Minibinder mutations against a Pectinatus head-tail adaptor

This site on the head-tail adaptor from Pectinatus posed a problem of mixed chemistry. Its strands exposed serine and threonine hydroxyls among a few nonpolar side chains, with charges of both signs on the strands and adjoining loops. A binder had to cover this surface while making up for the water it stripped from those polar groups.

Target sequence: MRIGKMNRRITLLKPVREDDEYGGAKTVYISTCTLWAEFLRPNFREQTLEGVGSAVILTQGIRLRPIEVEKEWRVECGERLYNVLHVDASVPSEIILTTQEVER

Starting binder, a helical minibinder of 93 residues: QLYYYQAENITLEEVKKALEEIKKYGDINDAQDFILYMRWKVKKGEIKDPEIIKLLIEQYEILYNSDDPEIKKHRLYIKEMYLELLKALKRLQ

Backbone model:
């Protein structure tokens, strides 16, 4: 590394469950911090759907310094939003997120 | 701030030294990064020293009152973490 490769500014978003005024519940996202990140080469992976067949999804790897983040949090970068599918914290000096872009 | 990412057993003196260095040579983002990391270690049970937790609570109060726009947008999360540290300290007393 590699400080020069962390050239994207992202905001981490934590899901919080809130009750709405109409008696239901919804998930809202609160920002937790804004930090530099490295976007890795995207990967295509095949996902098998029971009884339907298979689909190809695009995942985006994102490298961060060590920081709290969990599955189902989101990453905001510019106009794009990514859902965290997996958090790899196996190396003490870094976190690698596996994410999938979602529509705003 | 790389050295505290590698520390296996950080001590109160090391925390105080890191905060002094950030105050002298760093900025509010360096302070935020350190404090969020240290709070995460408390949550994981890797830090159990109540004096360290008290020091982190003090730093979260400073962050909560910051005028920096990038810090201010996270005030809800900062408040949650502050309250979690208060609960953690109370369980140790």
């Amino acid at each position: 590394m590699r400080i020069g490769k962390m050239n994207r500014r992202i905001t981490l978003l934590k899901p919080v469950r809130e009750d709405d005024e109409y008696g239901g519940a919804k998930t809202v996202y609160i920002s937790t911090c804004t930090l530099w990140a490295e976007f890795l080469r995207p990967n295509f992976r095949e996902q098998t759907l029971e009884g339907v067949g298979s689909a190809v999804i695009l995942t985006q790897g994102i490298r961060l310094r060590p920081i709290e983040v969990e599955k189902e949090w989101r990453v905001e970068c510019g106009e794009r939003l990514y859902n965290v599918l997996h958090v790899d914290a196996s190396v003490p000096s870094e976190i690698i997120l596996t994410t999938q872009e979602v529509e705003r | 701030q790389l050295y505290y990412y590698q520390a296996e057993n950080i001590t109160l003196e090391e925390v105080k030294k890191a905060l002094e260095e950030i105050k002298k040579y760093g900025d509010i983002n360096d302070a935020q990064d350190f404090i969020l990391y240290m709070r995460w270690k408390v949550k994981k049970g890797e830090i159990k020293d109540p004096e360290i937790i008290k020091l982190l609570i003090e730093q979260y109060e400073i962050l909560y009152n910051s005028d920096d726009p990038e810090i201010k947008k996270h005030r809800l999360y900062i408040k949650e973490m502050y309250l979690e540290l208060l609960k953690a300290l109370k369980r140790l007393q």

All structures and outcomes here were computed predictions, and none was tested by experiment. Each mutant was made from, and compared with, the best design up to that point, called the incumbent. Mutations always refer to the binder.

1. W40→F/H74→F changed both helices facing the target. W40, on helix 3, had rested against target P66, I67 and E68. H74, on helix 5, had lain along target S31 to C33 and hydrogen-bonded to S31 and T34. Predicted binding went sharply downward. The mutant had no reliable placement on the target. A smaller ring at 40 and the loss of hydrogen bonding at 74 were both plausible causes.

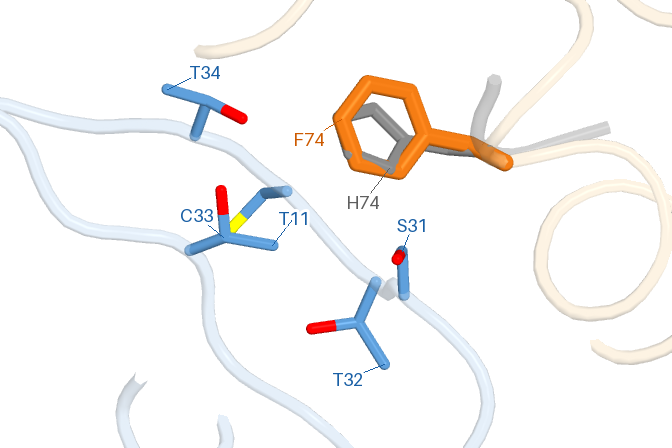
H74→F beside target T11 and S31 to T34, with the old side chain gray, the new one orange and target residues blue. The close-ups each come from a single predicted structure, whose polar contacts are dashed; the text counts only contacts that most of the models share.

2. E14→Y replaced a helix 2 glutamate that had no lasting contact with the target. Our calculations indicated that it favored complex formation, and the mutant became the incumbent. The tyrosine did not engage the target either. Binder L76 gained packing against target I30, while binder L36, Y37 and E70 lost their respective contacts with target C33, P66 and R9. These changes did not readily explain the gain.

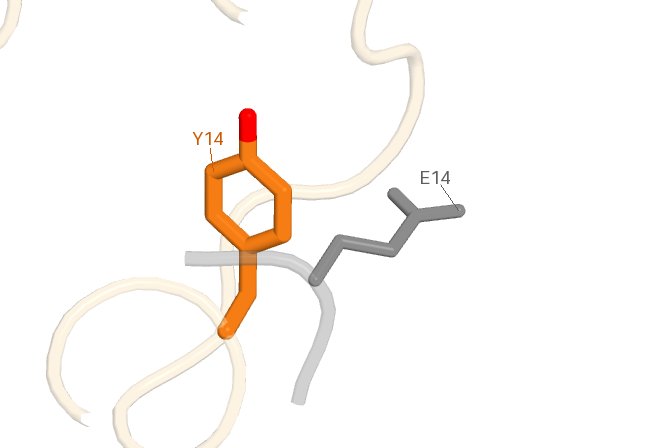
E14→Y, with no target residue near enough to draw.

3. Y3→D/L36→N altered Y3, on helix 1 and out of contact, and L36, on helix 3, which only grazed target T32 and C33. With these applied, predicted binding was enhanced, and both were carried forward. D3 stayed off the target and N36 brushed the same residues. An amide may have suited this partly polar spot, but the contacts showed no cause, and neither mutation could be credited alone.

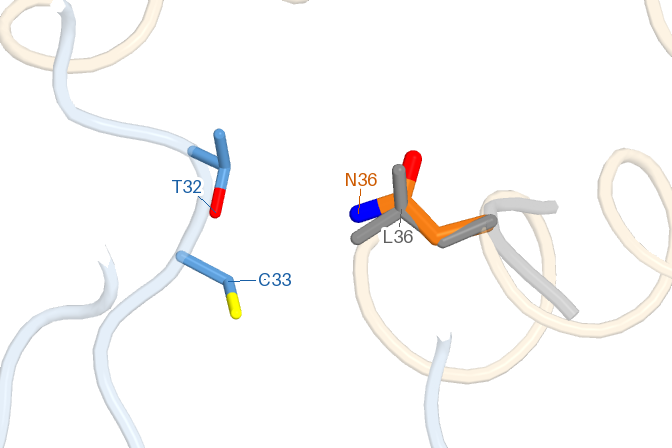
L36→N beside target T32 and C33.

4. R39→Y/Y77→H replaced R39 on helix 3, which had formed a salt bridge with target E68, and Y77 on helix 5, which had packed against target K14, I30 and T32. The pair greatly reduced predicted affinity. Y39 made no stable contact, and H77 kept only T32. The binder shifted, bringing its N29 and D33 to target R9 and losing the links from binder K73 to target T34 and binder E80 to target K14. Both the missing charge and the smaller ring may have loosened it.

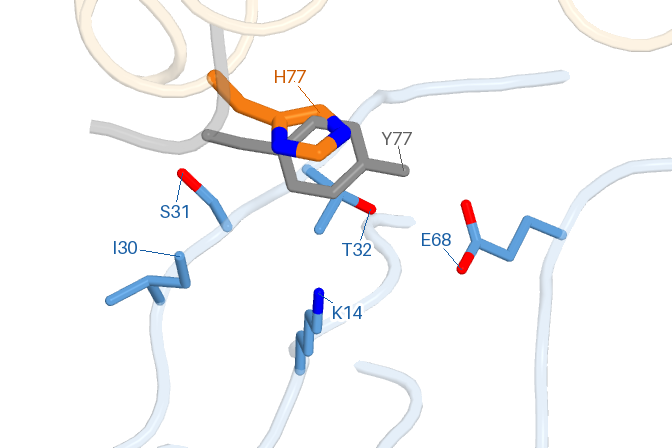
Y77→H among target K14, I30, S31, T32 and E68.

5. W40→N/E80→W exchanged the tryptophan lying on target I67 and E68, along with the helix 5 glutamate paired with target K14. Given these mutations, the binder was expected to bind far worse. No dependable complex emerged. Asparagine probably could not cover the loop as the broad indole had, although the new bulk at 80 could also have interfered.

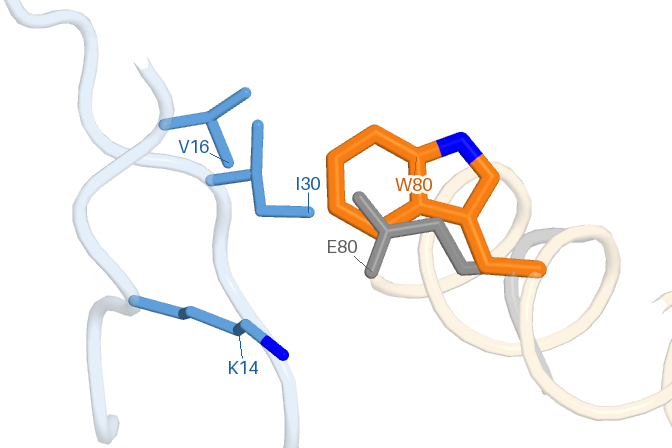
E80→W near target K14, V16 and I30.

6. H74→E/E80→V removed the histidine bonded to target S31 and T34 and the glutamate bridged to target K14. With these introduced, computed affinity fell steeply. The binder's position became uncertain. A carboxylate pressed against the uncharged strand would be costly to dehydrate, and valine fits helices poorly, so either could have contributed.

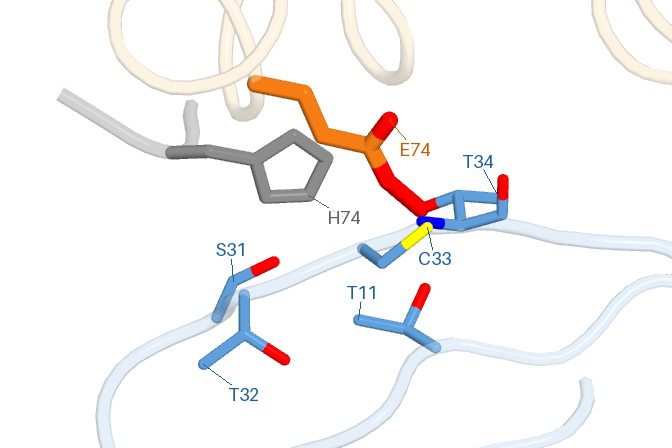
H74→E beside target T11 and S31 to T34.

7. W40→F/H74→F was applied to the current incumbent, where W40 touched target I67 and E68, and H74 held target S31 to T34. The direction of predicted binding was strongly downward. This time there was a structure to inspect. F40 reached E68 but not I67, and F74 covered the strand without hydrogen bonds. Binder K73 lost its bonds to target S31 and T34, though binder Y77 gained one to target E68. Covering these hydroxyls without partnering them was a likely cost, alongside the reduced loop packing.

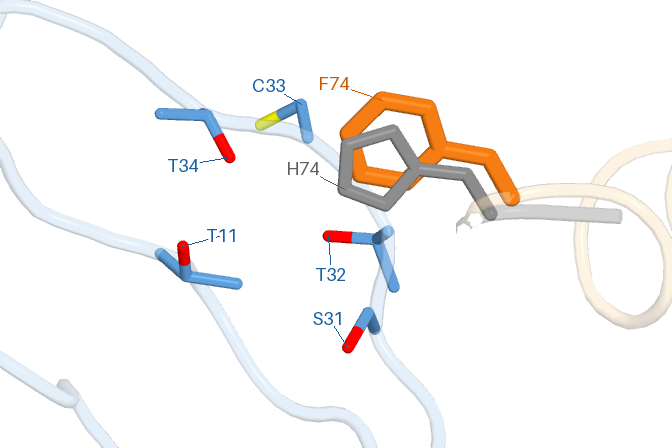
H74→F against target T11, S31, T32, C33 and T34.

8. K43→N/K73→Q neutralized two lysines. K43, on helix 3, had formed a salt bridge with target E68, and K73, on helix 5, had hydrogen bonds to target T34 and, through backbone, S31. Calculations indicated that the pair disfavored complex formation. N43 scarcely reached E68, and Q73 retained only the backbone bond. Binder Y77 gained a hydrogen bond to target E68, which apparently did not make up for the lysine contacts.

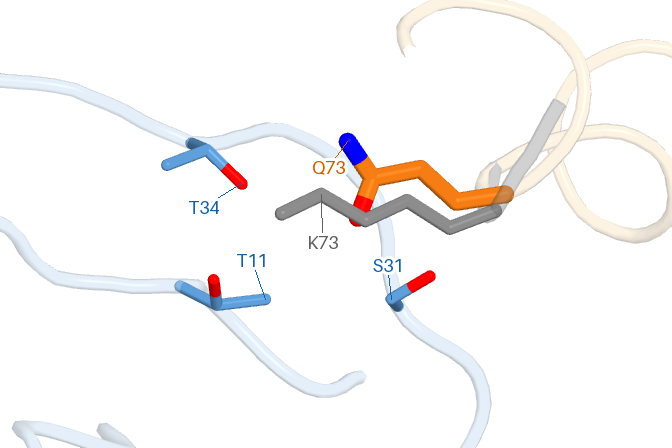
K73→Q near target T11, S31 and T34.

9. Q1→R changed the binder's first residue, which had no persistent target contact. With it applied, modelled binding was essentially maintained, and the incumbent stayed. The arginine found no partner on the target, so its charge presumably had little to act on.

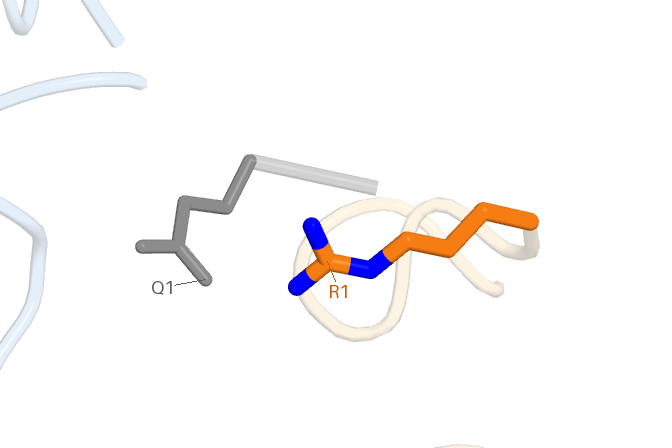
Q1→R, with the old binder laid onto the new pose and no target residue close enough to show.

10. Y77→R/E80→A took away the ring on target K14, I30 and T32 and the salt bridge to target K14. The substitutions lowered predicted affinity by a wide margin. No trustworthy binding arrangement remained. The pair put a positive charge near the target lysine while removing a negative one, so repulsion may have compounded the loss of aromatic packing.

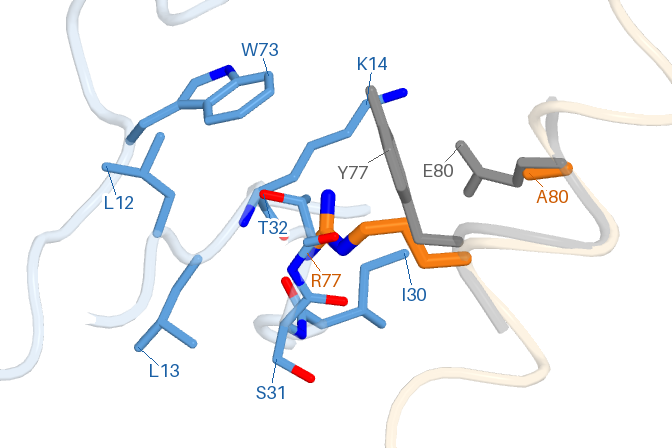
Y77→R/E80→A laid onto the earlier design's pose, near target residues including K14, I30, T32 and W73.

11. E80→L changed only the glutamate that paired with target K14. Given this mutation, the binder was expected to bind about as before, and the incumbent was kept. L80 lightly touched target V16 and I30. The salt bridge thus appeared dispensable, perhaps because water competed for it. This pointed toward positions 40, 74 and 77 in mutants 5, 6 and 10, without clearing the other side chains tried at 80.

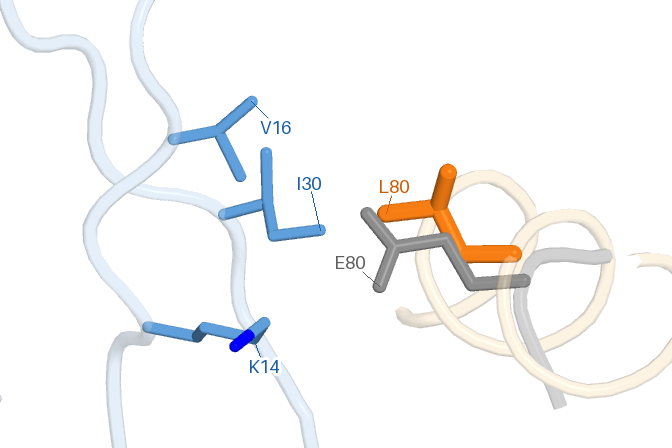
E80→L near target K14, V16 and I30.

12. R39→F/W40→F altered neighbors on helix 3, the arginine bridged to target E68 and the tryptophan against target I67 and E68. With both introduced, predicted affinity dropped heavily. The binder found no convincing position. Phenylalanines offered the glutamate no countercharge and the loop less ring surface at 40, which probably undermined this side of the interface.

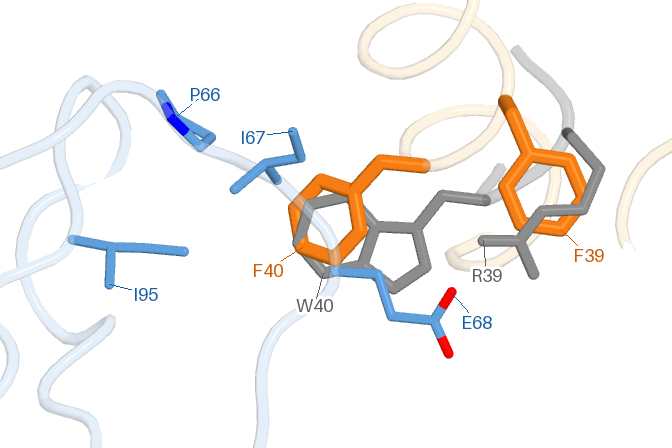
R39→F/W40→F beside target P66, I67, E68 and I95.

13. H74→Y/Y77→S replaced the histidine on target S31 to T34 and the tyrosine on target K14, I30 and T32. Computed binding moved far downward. Y74 spread along the strand and hydrogen-bonded to target T11 instead of S31 and T34. S77 touched target T32 and bonded to the backbone of S31 and T32, but left K14 and I30. The binder shifted, gaining contacts with target M6 and R9 while its D33 parted from target R65 and its K73 from target S31. New hydrogen bonds apparently could not replace the original fit.

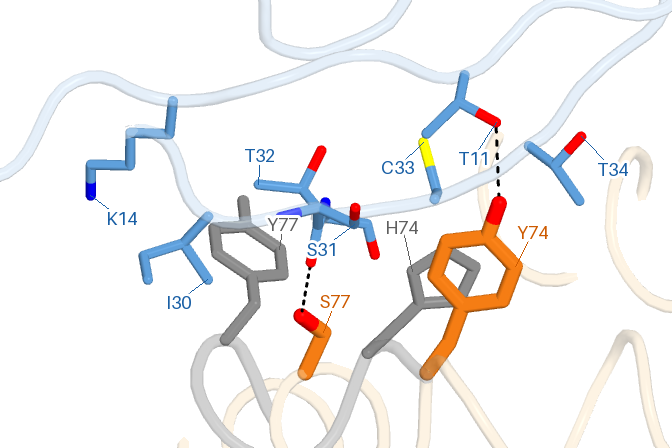
H74→Y/Y77→S with target T11, K14 and I30 to T34.

14. Y4→S shortened a helix 1 side chain that had no regular contact with the target. Our calculations found it roughly neutral toward complex formation, and it was not retained. S4 also stayed clear of the target, and binder D33 lost its packing against target R65. Neither that packing nor the ring seemed to matter much.

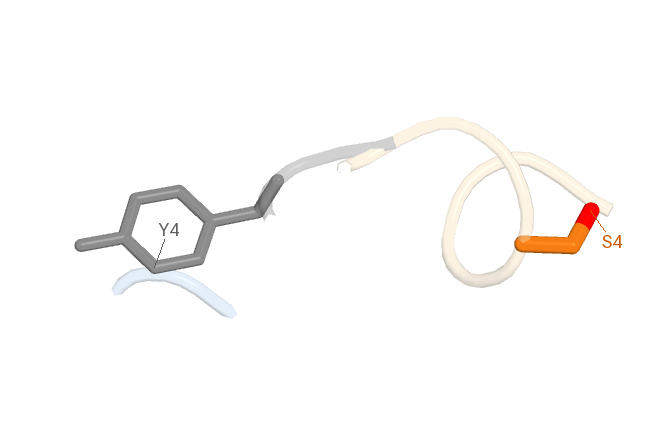
Y4→S, with the old binder laid onto the new pose and no target residue within drawing range.

15. L76→T changed the helix 5 leucine resting on target I30. With it applied, predicted binding was about the same, so the incumbent stood. T76 still packed against I30, suggesting that a smaller side chain with a methyl group was enough here.

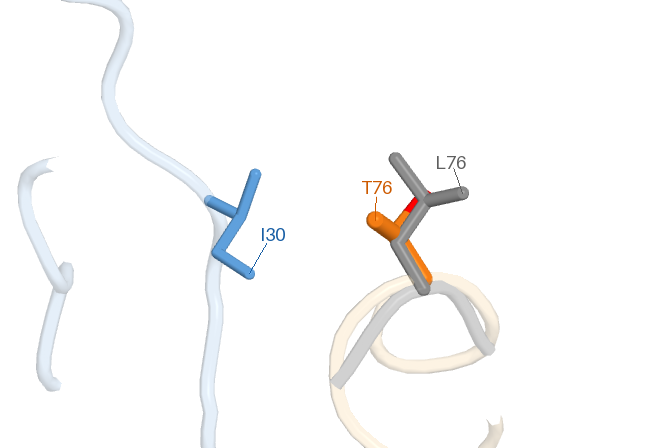
L76→T next to target I30.

16. Y77→K replaced only the tyrosine that packed against target K14, I30 and T32. The substitution severely reduced predicted affinity. The complex could no longer be placed with confidence. As a lone mutation, it showed that position 77 mattered in its own right. Histidine, arginine, serine and lysine all lacked the broad tyrosine ring, making lost packing the likeliest common cause, with repulsion from target K14 a possible addition for lysine and arginine.

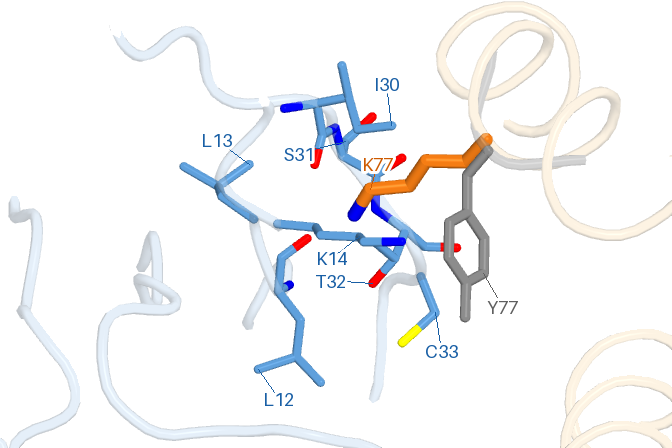
Y77→K laid onto the earlier design's pose, beside target L12 to K14 and I30 to C33.

17. Q6→E/D33→S changed Q6, on helix 1 and out of contact, and D33, on helix 3, which had formed a salt bridge with target R65. Given these mutations, the binder was expected to bind better, and the mutant became the incumbent. E6 remained off the target, while S33 skimmed target C33, T34, L35 and I67. Binder D27 gained a salt bridge to target R9, and binder N29 and Q32 settled against target T34 and C33, respectively. Binder K73 lost its bond to target T34. The small serine may have let helix 3 seat more closely, but its effect was not separated from that of E6.

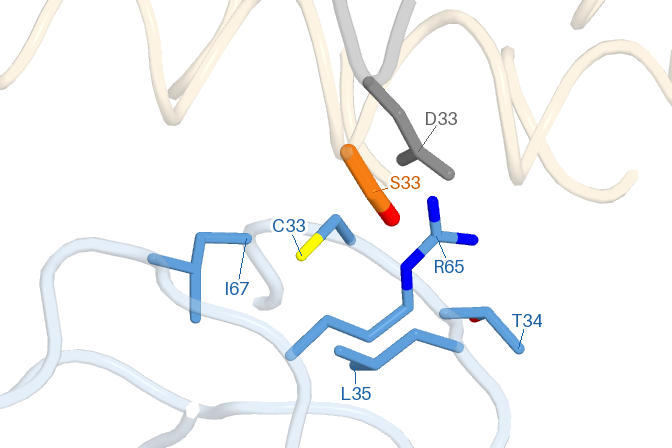
D33→S among target C33, T34, L35, R65 and I67.

18. Y25→K/D67→K put lysines in helix 2 and a loop, at positions with no sustained target contact. With these introduced, computed affinity held roughly steady, and the incumbent remained. Neither lysine engaged the target, so the added positive charge probably lay too far away to matter.

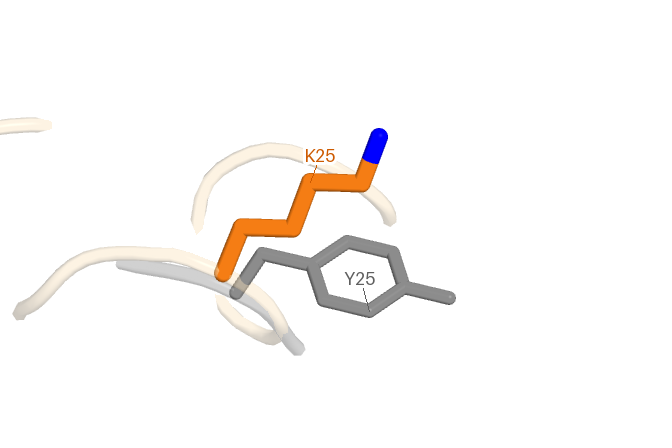
Y25→K, with no target residue close enough to appear.

The best design overall was mutant 17, carrying Y3→D/Q6→E/E14→Y/D33→S/L36→N. It was predicted to bind far better than the starting binder, and its interface was modelled with confidence.

Final binder: QLDYYEAENITLEYVKKALEEIKKYGDINDAQSFINYMRWKVKKGEIKDPEIIKLLIEQYEILYNSDDPEIKKHRLYIKEMYLELLKALKRLQ

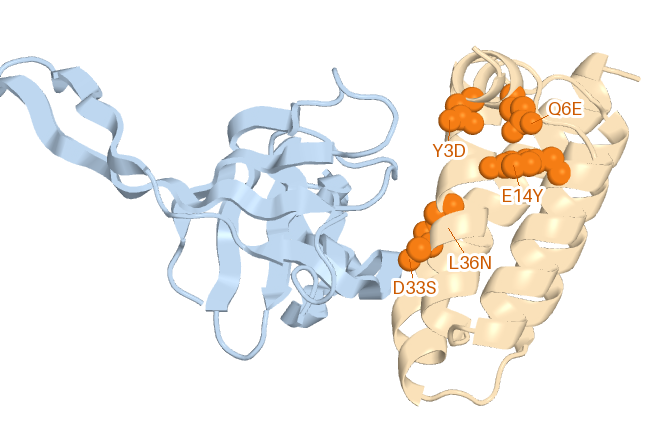
The final complex, with the target pale blue, the binder pale orange and side chains that differ from the start as orange spheres.

The predictions favored a binder that held both the target's I30 to T34 strand and its P66 to E68 loop. On helix 5, the clearest requirement was a broad aromatic side chain at 77, with tyrosine spanning target K14, I30 and T32. Position 74 appeared to need a compact ring able to hydrogen-bond to target S31 and T34, as histidine did. On helix 3, the favored arrangement was tryptophan at 40 against target I67 and E68, with positive R39 and K43 pairing with E68. The evidence for 39, 40, 43 and 74, and for keeping K73, came only from double mutants.

Around this core, the predictions favored a small serine at 33 and a polar asparagine at 36, each adopted with a second mutation. In the final model, binder N36 lay against target I67, Y37 against target P66, N29 and Q32 along the target strand, and D27 paired with target R9. Binder positions 76 and 80 tolerated threonine and leucine, and the salt bridges to target K14 and R65 appeared optional. The predictions argued against small or positively charged side chains at 77, a smaller residue at 40, phenylalanine, tyrosine or glutamate at 74, and removing the positive charges facing target E68.